The target was a UBP-type domain-containing protein from Actinomycetes.

Target sequence: MRDHSDHAGQAFTLRSMNGCPHAAELPTPEPSPRWETCPDCLESGQHPVQLRLCLSCGNVGCCDSSAGRHATKHAGDTGHQVMRSFQPGESWRWCYSCQSLV

Starting minibinder sequence: SPDEEFIKELKKSQMSMLDFFSSLVDYYARYGGKENIKESQKEVEEMVEDLKDFLKSRVSSEEAKEFIDELFDNIREIIRKKFRRLRRKYGED

Computed backbone of the complex, before any changes:
Amino acid sequence: MRDHSDHAGQAFTLRSMNGCPHAAELPTPEPSPRWETCPDCLESGQHPVQLRLCLSCGNVGCCDSSAGRHATKHAGDTGHQVMRSFQPGESWRWCYSCQSLV
Amino acid sequence: SPDEEFIKELKKSQMSMLDFFSSLVDYYARYGGKENIKESQKEVEEMVEDLKDFLKSRVSSEEAKEFIDELFDNIREIIRKKFRRLRRKYGED
Repeated sequence: MRDHSDHAGQAFTLRSMNGCPHAAELPTPEPSPRWETCPDCLESGQHPVQLRLCLSCGNVGCCDSSAGRHATKHAGDTGHQVMRSFQPGESWRWCYSCQSLV
Repeated sequence: SPDEEFIKELKKSQMSMLDFFSSLVDYYARYGGKENIKESQKEVEEMVEDLKDFLKSRVSSEEAKEFIDELFDNIREIIRKKFRRLRRKYGED
């Protein structure tokens, strides 16, 4: 009852189809990346392990395996909740407040 | 309940787990070489499955086990796509 999903329908899929409100409010088309890499990492001499793109404003920040965790810091500083992978060929998106792929 | 608390903490760790495995893919691609991409994929996917099985062993309800299965299906799919792109990139070199 509390879990209405089956394995084929998956709880994550159902919740994504019902819409994260933050993903529903994203600009279309997605913003152009403001940077080719994480500028905060360059400024601090850190190496980004992977890159993330803020889908609200185009900011580029490093992932949570990176020392600076700048994409997560950006989300906290701005309230922008949805990012995607900025690794070549990747399109998965994450919502920080929903704590799920969206 | 203990399962609900466990799942709540697991949700918080979800992106960190994905970042870890995705970074491990990059590590194997850099240091394992082009010829070892298939072997590297098997190793990363086995680590993903082992973590899933371990986490499932820490919960008792079928609902919590199913949630863990679904979470790891998402991680596995992202990892598979990442390896597929690496194989295409190196196969085109």

All structures and binding outcomes described here were predicted by computation, and none was measured experimentally.

The first candidate combined the binder mutations D19H and N74W and was expected to reduce affinity sharply. In the starting design, D19 on helix 1 formed a salt bridge with target R52 and lay against C63, while N74 on helix 3 touched target L101. The candidate could not be placed reliably on the target. Losing the acid opposite R52 and adding bulk beside L101 were both plausible causes, and the pair was discarded.

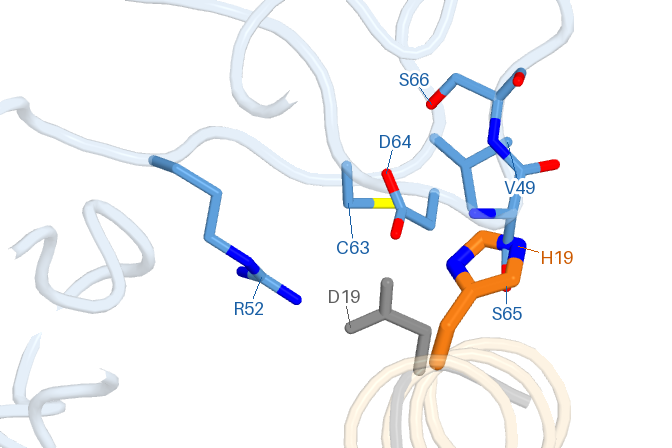
D19H laid onto the earlier design's pose near target R52, C63 and D64, with the old side chain in gray, the new one in orange and target residues in blue. The close-ups each come from a single predicted structure, whose polar contacts are dashed; the description keeps to bonds found in a majority of the models.

E70Q, on helix 3, was expected to leave affinity essentially unchanged. E70 had no persistent partner, whereas the neutral Q70 rested against target L14. The added contact brought no evident benefit, and E70 was retained.

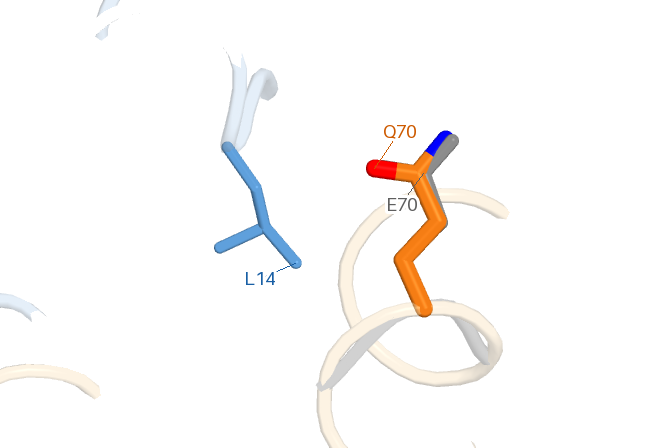
E70Q beside target L14, with the old binder laid onto the new pose.

For S23E together with I78F, a large loss of affinity was expected. Binder S23 had hydrogen-bonded to target Q50, and binder I78 had packed against target W92. No dependable binding mode emerged after the change. Both replacements were larger and may have crowded the interface, although their effects could not be separated. Neither was kept.

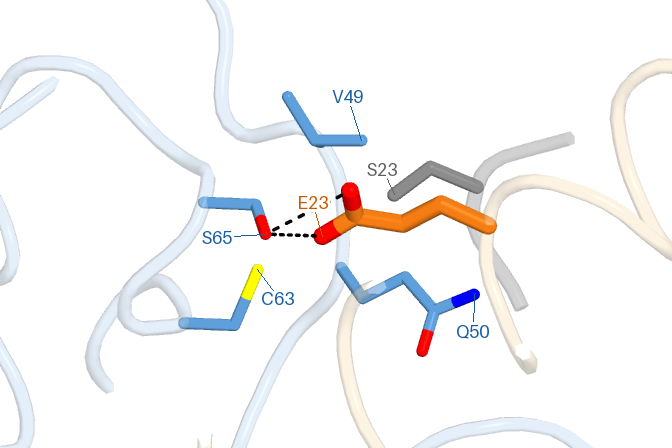
S23E near target V49, Q50, C63 and S65.

The pair K11Y and L71N was expected to reduce affinity. K11 on helix 1 had only grazed target W94, and L71 on helix 3 had no lasting contact with the target, so these contacts did little to explain why the candidate's placement became uncertain. Replacing a leucine with asparagine, a poor helix former, might have unsettled the binder itself, but a penalty from the tyrosine was also possible. The starting design remained the best.

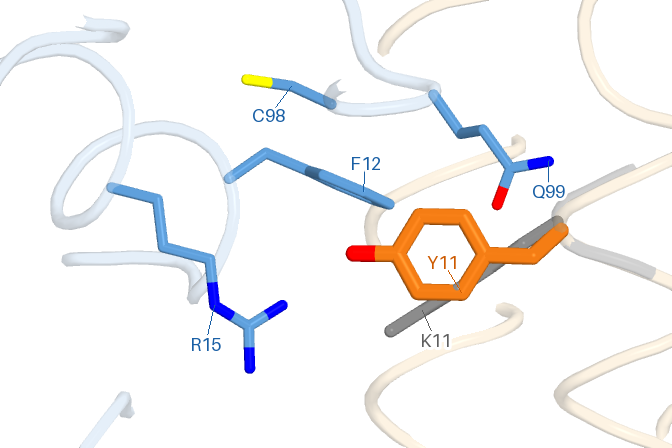
K11Y laid onto the earlier design's pose near target F12, R15, C98 and Q99.

K11R was expected to enhance affinity. Where lysine had just brushed target W94, arginine hydrogen-bonded to the backbone of target Q10, A11 and T13 and lay against Q99. Its guanidinium group can donate hydrogen bonds to several neighboring carbonyls at once, which probably suited this stretch of backbone. The candidate became the best design so far.

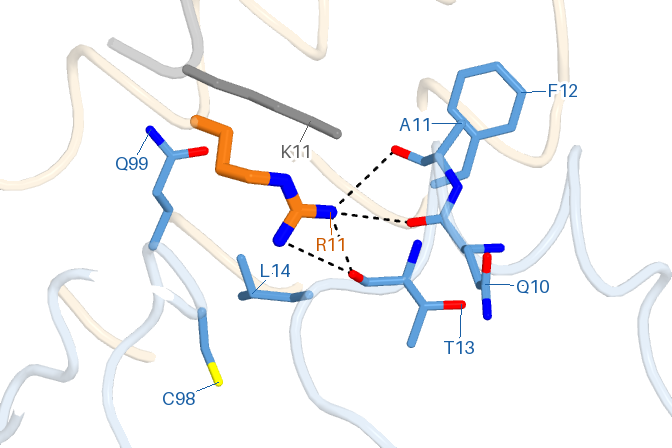
K11R with target Q10, A11, T13 and Q99.

Added to that design, E70Q and R85K were together expected to reduce affinity. Position 70 touched target L14 with either side chain. On helix 3, R85 had hydrogen-bonded to the backbone of target P88, packed against G89 and formed a salt bridge with E90, but K85 kept only the G89 contact. Binder S22 and K82 gained hydrogen bonds to the same loop, while binder D3 lost touch with target F12. Because E70Q had been neutral earlier, poorer coverage of the loop by lysine was the likelier cause, though R85K was not tested alone. Both mutations were dropped.

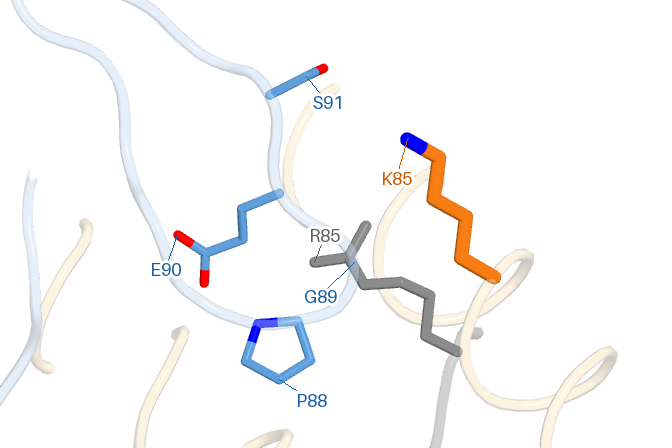
R85K beside target P88, G89, E90 and S91.

Little change in affinity was expected from L18Y on helix 1. Leucine packed against target W92, and the larger tyrosine reached L101 as well. Elsewhere, gains that included hydrogen bonds from binder S22 to target E90 and from binder N74 to target R15 came with the loss of the bond between binder R85 and the target P88 backbone. The site evidently had room for a ring without rewarding it, and L18 stayed.

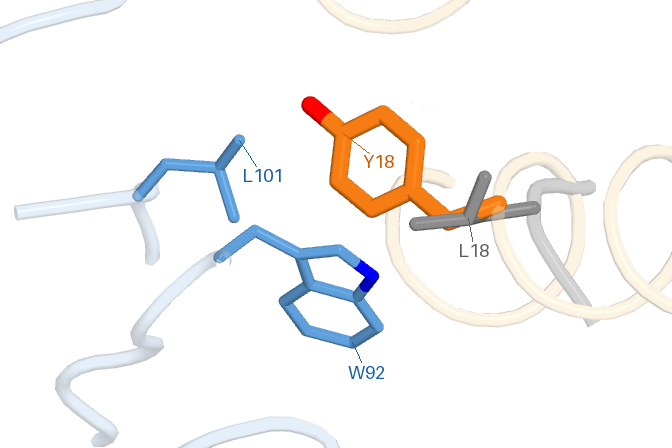
L18Y with target W92 and L101.

A64R, on helix 3, was expected to reduce affinity. The alanine had packed against target F12, whereas arginine found no stable partner. The binder shifted on the target, and its D3, E4 and I7 also lost contact with F12. A long, charged side chain probably could not fit where the binder closed around this aromatic ring, and the mutation was rejected.

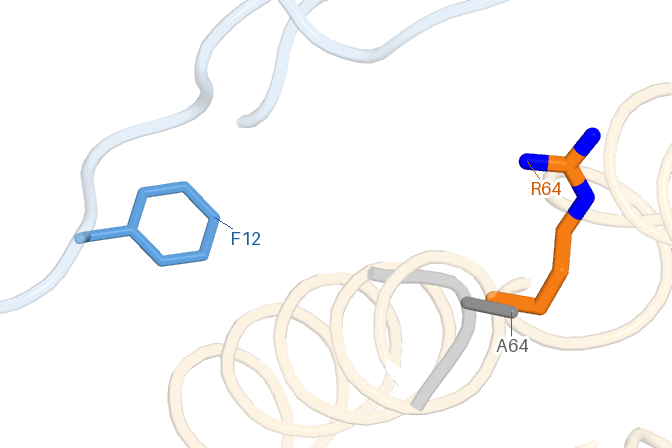
A64R near target F12.

Reduced affinity was also expected for A64I. Although hydrophobic, isoleucine did not maintain the contact with target F12. Binder D3 lost F12 too, and binder R11 and Q14 lost hydrogen bonds to the backbone of target Q10 and Q99, respectively, while binder I78 gained contact with target L101. Taken with A64R, this suggested that small size mattered more than hydrophobicity at position 64, so alanine was kept.

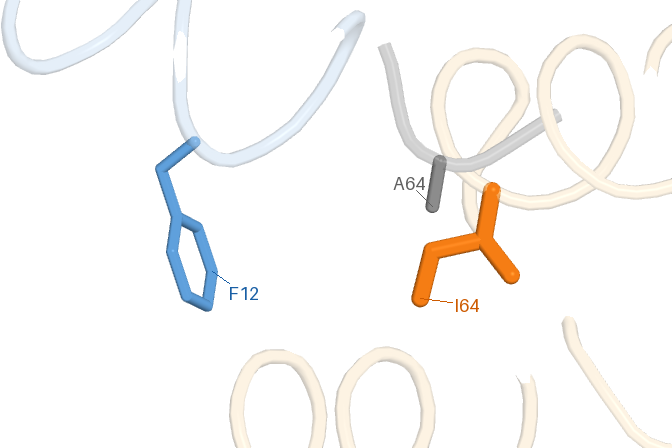
A64I near target F12.

The candidate carrying D19L was expected to reduce affinity severely. In the best design so far, D19 formed a salt bridge with target R52, touched C63 and hydrogen-bonded through its backbone to Q50. With leucine, the prediction settled on no reliable arrangement. Leucine is not much larger than aspartate but cannot pair with arginine, so this single mutation pointed to the importance of the negative charge. It was not carried forward.

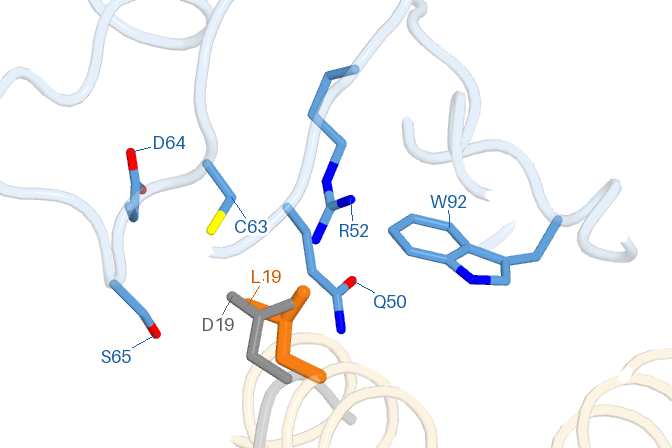
D19L with target Q50, R52, C63 and D64.

With R85Y, affinity was expected to be enhanced. Tyrosine gave up the arginine's salt bridge to target E90 and its hydrogen bond to the P88 backbone, and instead packed against P88 and G89. Binder S22 gained a hydrogen bond to target E90 and binder K82 to the P88 backbone, while binder R11 lost its bond to target Q10. The same gains had accompanied R85K, so the likelier advantage was the flat ring lying on the proline and glycine, a surface well suited to aromatic packing. This candidate, carrying K11R and R85Y, became the best design so far.

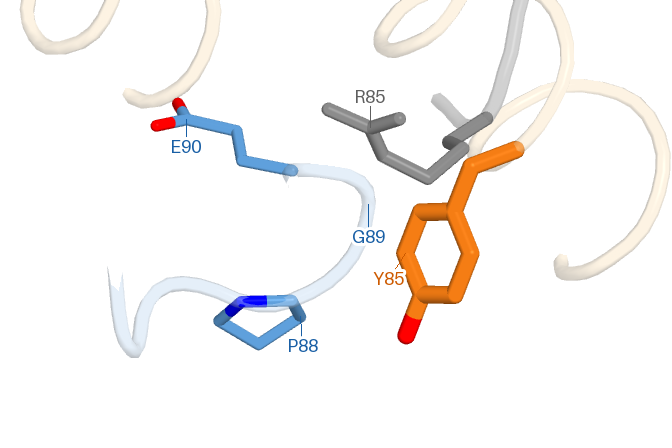
R85Y against target P88, G89 and E90.

K81E, on helix 3, was expected to have no appreciable effect on affinity. Lysine had made only glancing contact with target G89 and S91. Glutamate packed against G89 and E90 and hydrogen-bonded to both the backbone and the side chain of S91. The cost of placing an acid near target E90 may have offset these bonds, and K81 was retained.

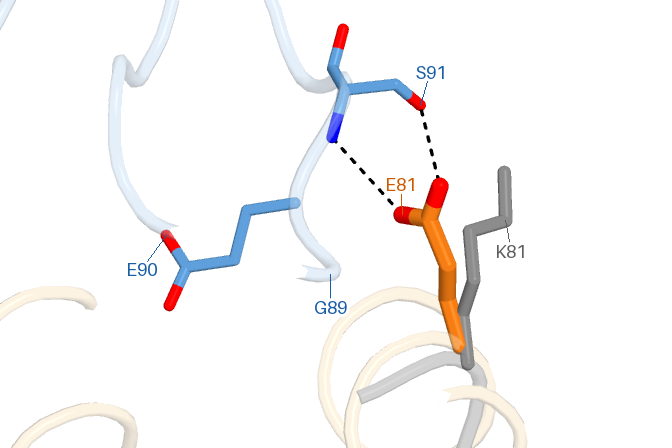
K81E beside target G89, E90 and S91.

M15K and N74Q, introduced together, were expected to enhance affinity. On helix 1, M15 had packed against target M83, W92 and W94. K15 kept the W94 contact and formed a salt bridge with target D64, consistent with a side chain that has a hydrocarbon stem and a charged tip. On helix 3, the longer Q74 reached target L14 in addition to L101.

The surrounding contacts also rearranged. Binder K12 took over from R11 against target Q99, binder Q14 traded its bond to the Q99 backbone for packing on target L101, and binder D26 gained a hydrogen bond to target Q50 as D19 lost its own. Neither mutation could be credited individually, and both entered the best design so far.

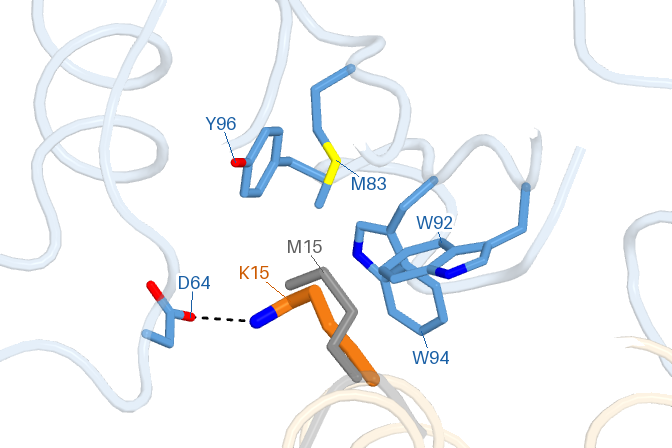
M15K with target D64, M83, W92 and W94.

Affinity was expected to stay about the same with M47E. This helix 2 position had no sustained contact with the target as either methionine or glutamate. Binder K15 picked up a contact with target M83, to no evident advantage, and the mutation was not adopted.

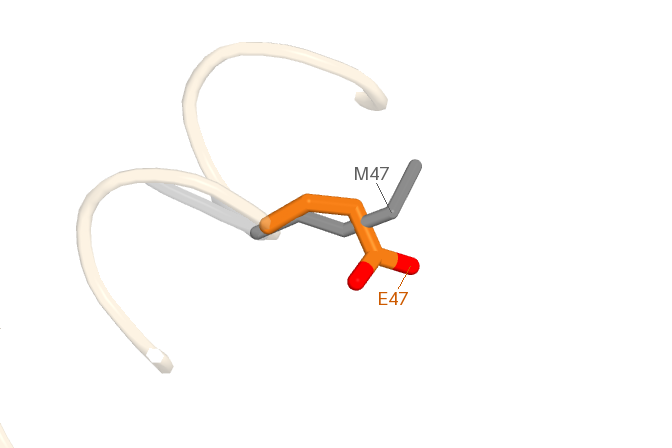
M47E, with no target residue close enough to be drawn.

L18V was likewise expected to make little difference to affinity. In the best design so far, L18 touched target W92 and L101. The shorter valine kept only W92, and binder K12 lost its contact with target Q99. Since valine, leucine and tyrosine all reached W92 and fared similarly, the position appeared tolerant of hydrophobic side chains of varied size. Leucine remained.

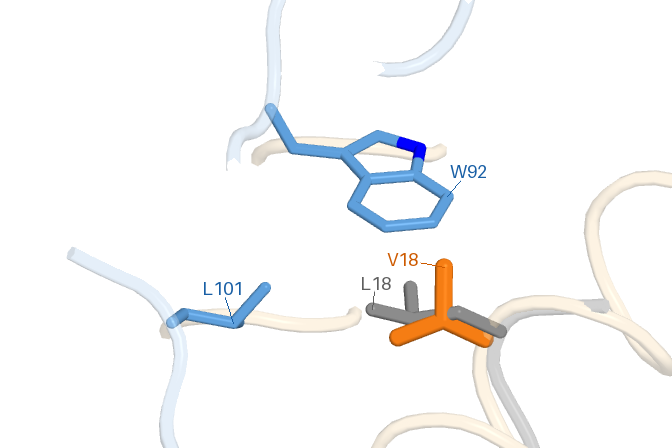
L18V with target W92 and L101.

For E4D, near the start of helix 1, no meaningful change in affinity was expected. Glutamate lay against target A8 and F12, and the shorter aspartate touched only F12. The A8 contact therefore seemed dispensable, and the design was left as it was.

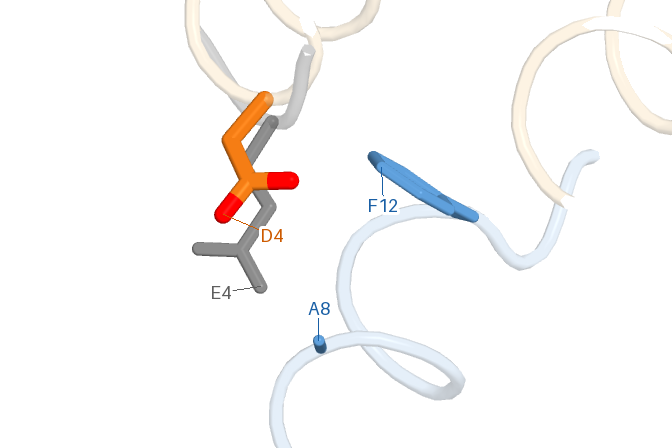
E4D near target A8 and F12.

D53N was expected to neither enhance nor reduce affinity. Neither the acid nor the amide engaged the target consistently from this helix 2 position, which probably explained why removing the charge mattered so little. D53 was kept.

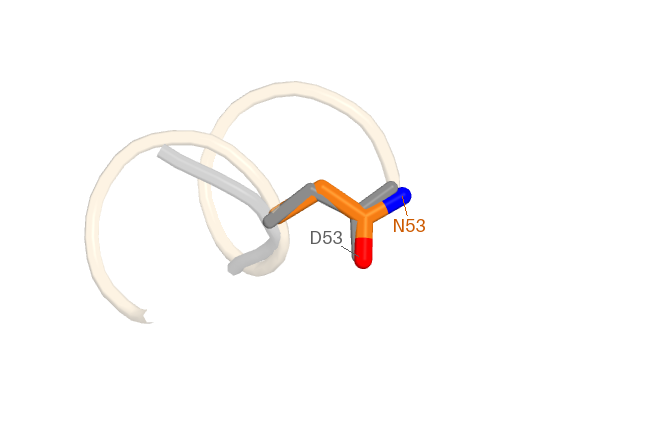
D53N, with no target residue close enough to be drawn.

D19K was expected to reduce affinity greatly. It replaced the aspartate that paired with target R52 and touched C63 with a positive side chain likely to repel the arginine, and no credible complex was obtained. Every candidate lacking D19 had fared similarly, supporting the inference that this salt bridge anchored the interface. The mutation was rejected.

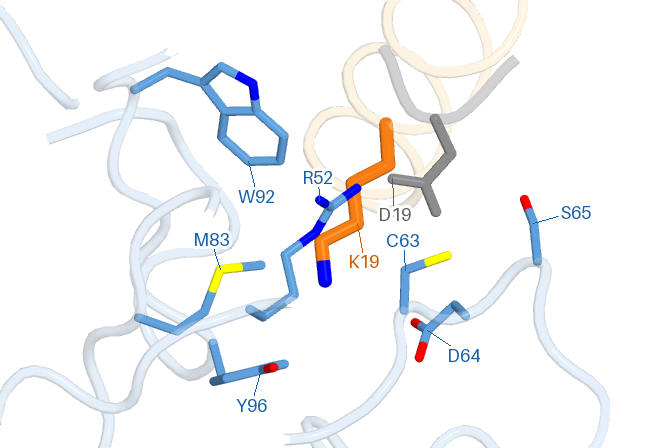
D19K laid onto the earlier design's pose near target R52, C63, D64 and W92.

The best design overall carried K11R, M15K, N74Q and R85Y. Its interface was predicted with confidence, and its expected affinity was far higher than that of the starting design.

Final sequence: SPDEEFIKELRKSQKSMLDFFSSLVDYYARYGGKENIKESQKEVEEMVEDLKDFLKSRVSSEEAKEFIDELFDQIREIIRKKFRYLRRKYGED

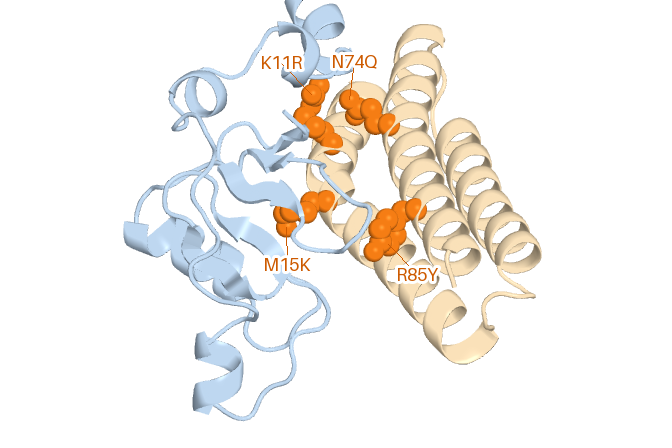
The whole final complex, with the target in pale blue, the binder in pale orange and the side chains that differ from the start as orange spheres.

The predictions favored a binder that engaged this target through helices 1 and 3. On helix 1, they favored aspartate at position 19 opposite target R52, arginine at 11 to bond with the backbone of target A11 and T13, and a hydrophobic residue at 18 against target W92. Binder Q14 packed against target W94 and L101, and binder S22 and D26 supplied hydrogen bonds around target Q50, although these positions were not varied. Lysine at 15, reaching target D64 and W94, was favored in combination with glutamine at 74, which lay against target L14 and L101.

On helix 3, the predictions favored a small alanine at 64, which enclosed target F12 together with binder E4, I7, E63 and F67, and an aromatic tyrosine at 85 over target P88 and G89. Binder I78 packed on target W92, and binder K82 paired with target E90. The changes most clearly disfavored were removing the acid at 19 and enlarging position 64, with enlargement of 23 and 78 disfavored as a pair. Extra contacts at 70 or 81 and the mutations tried on helix 2 offered no predicted gain.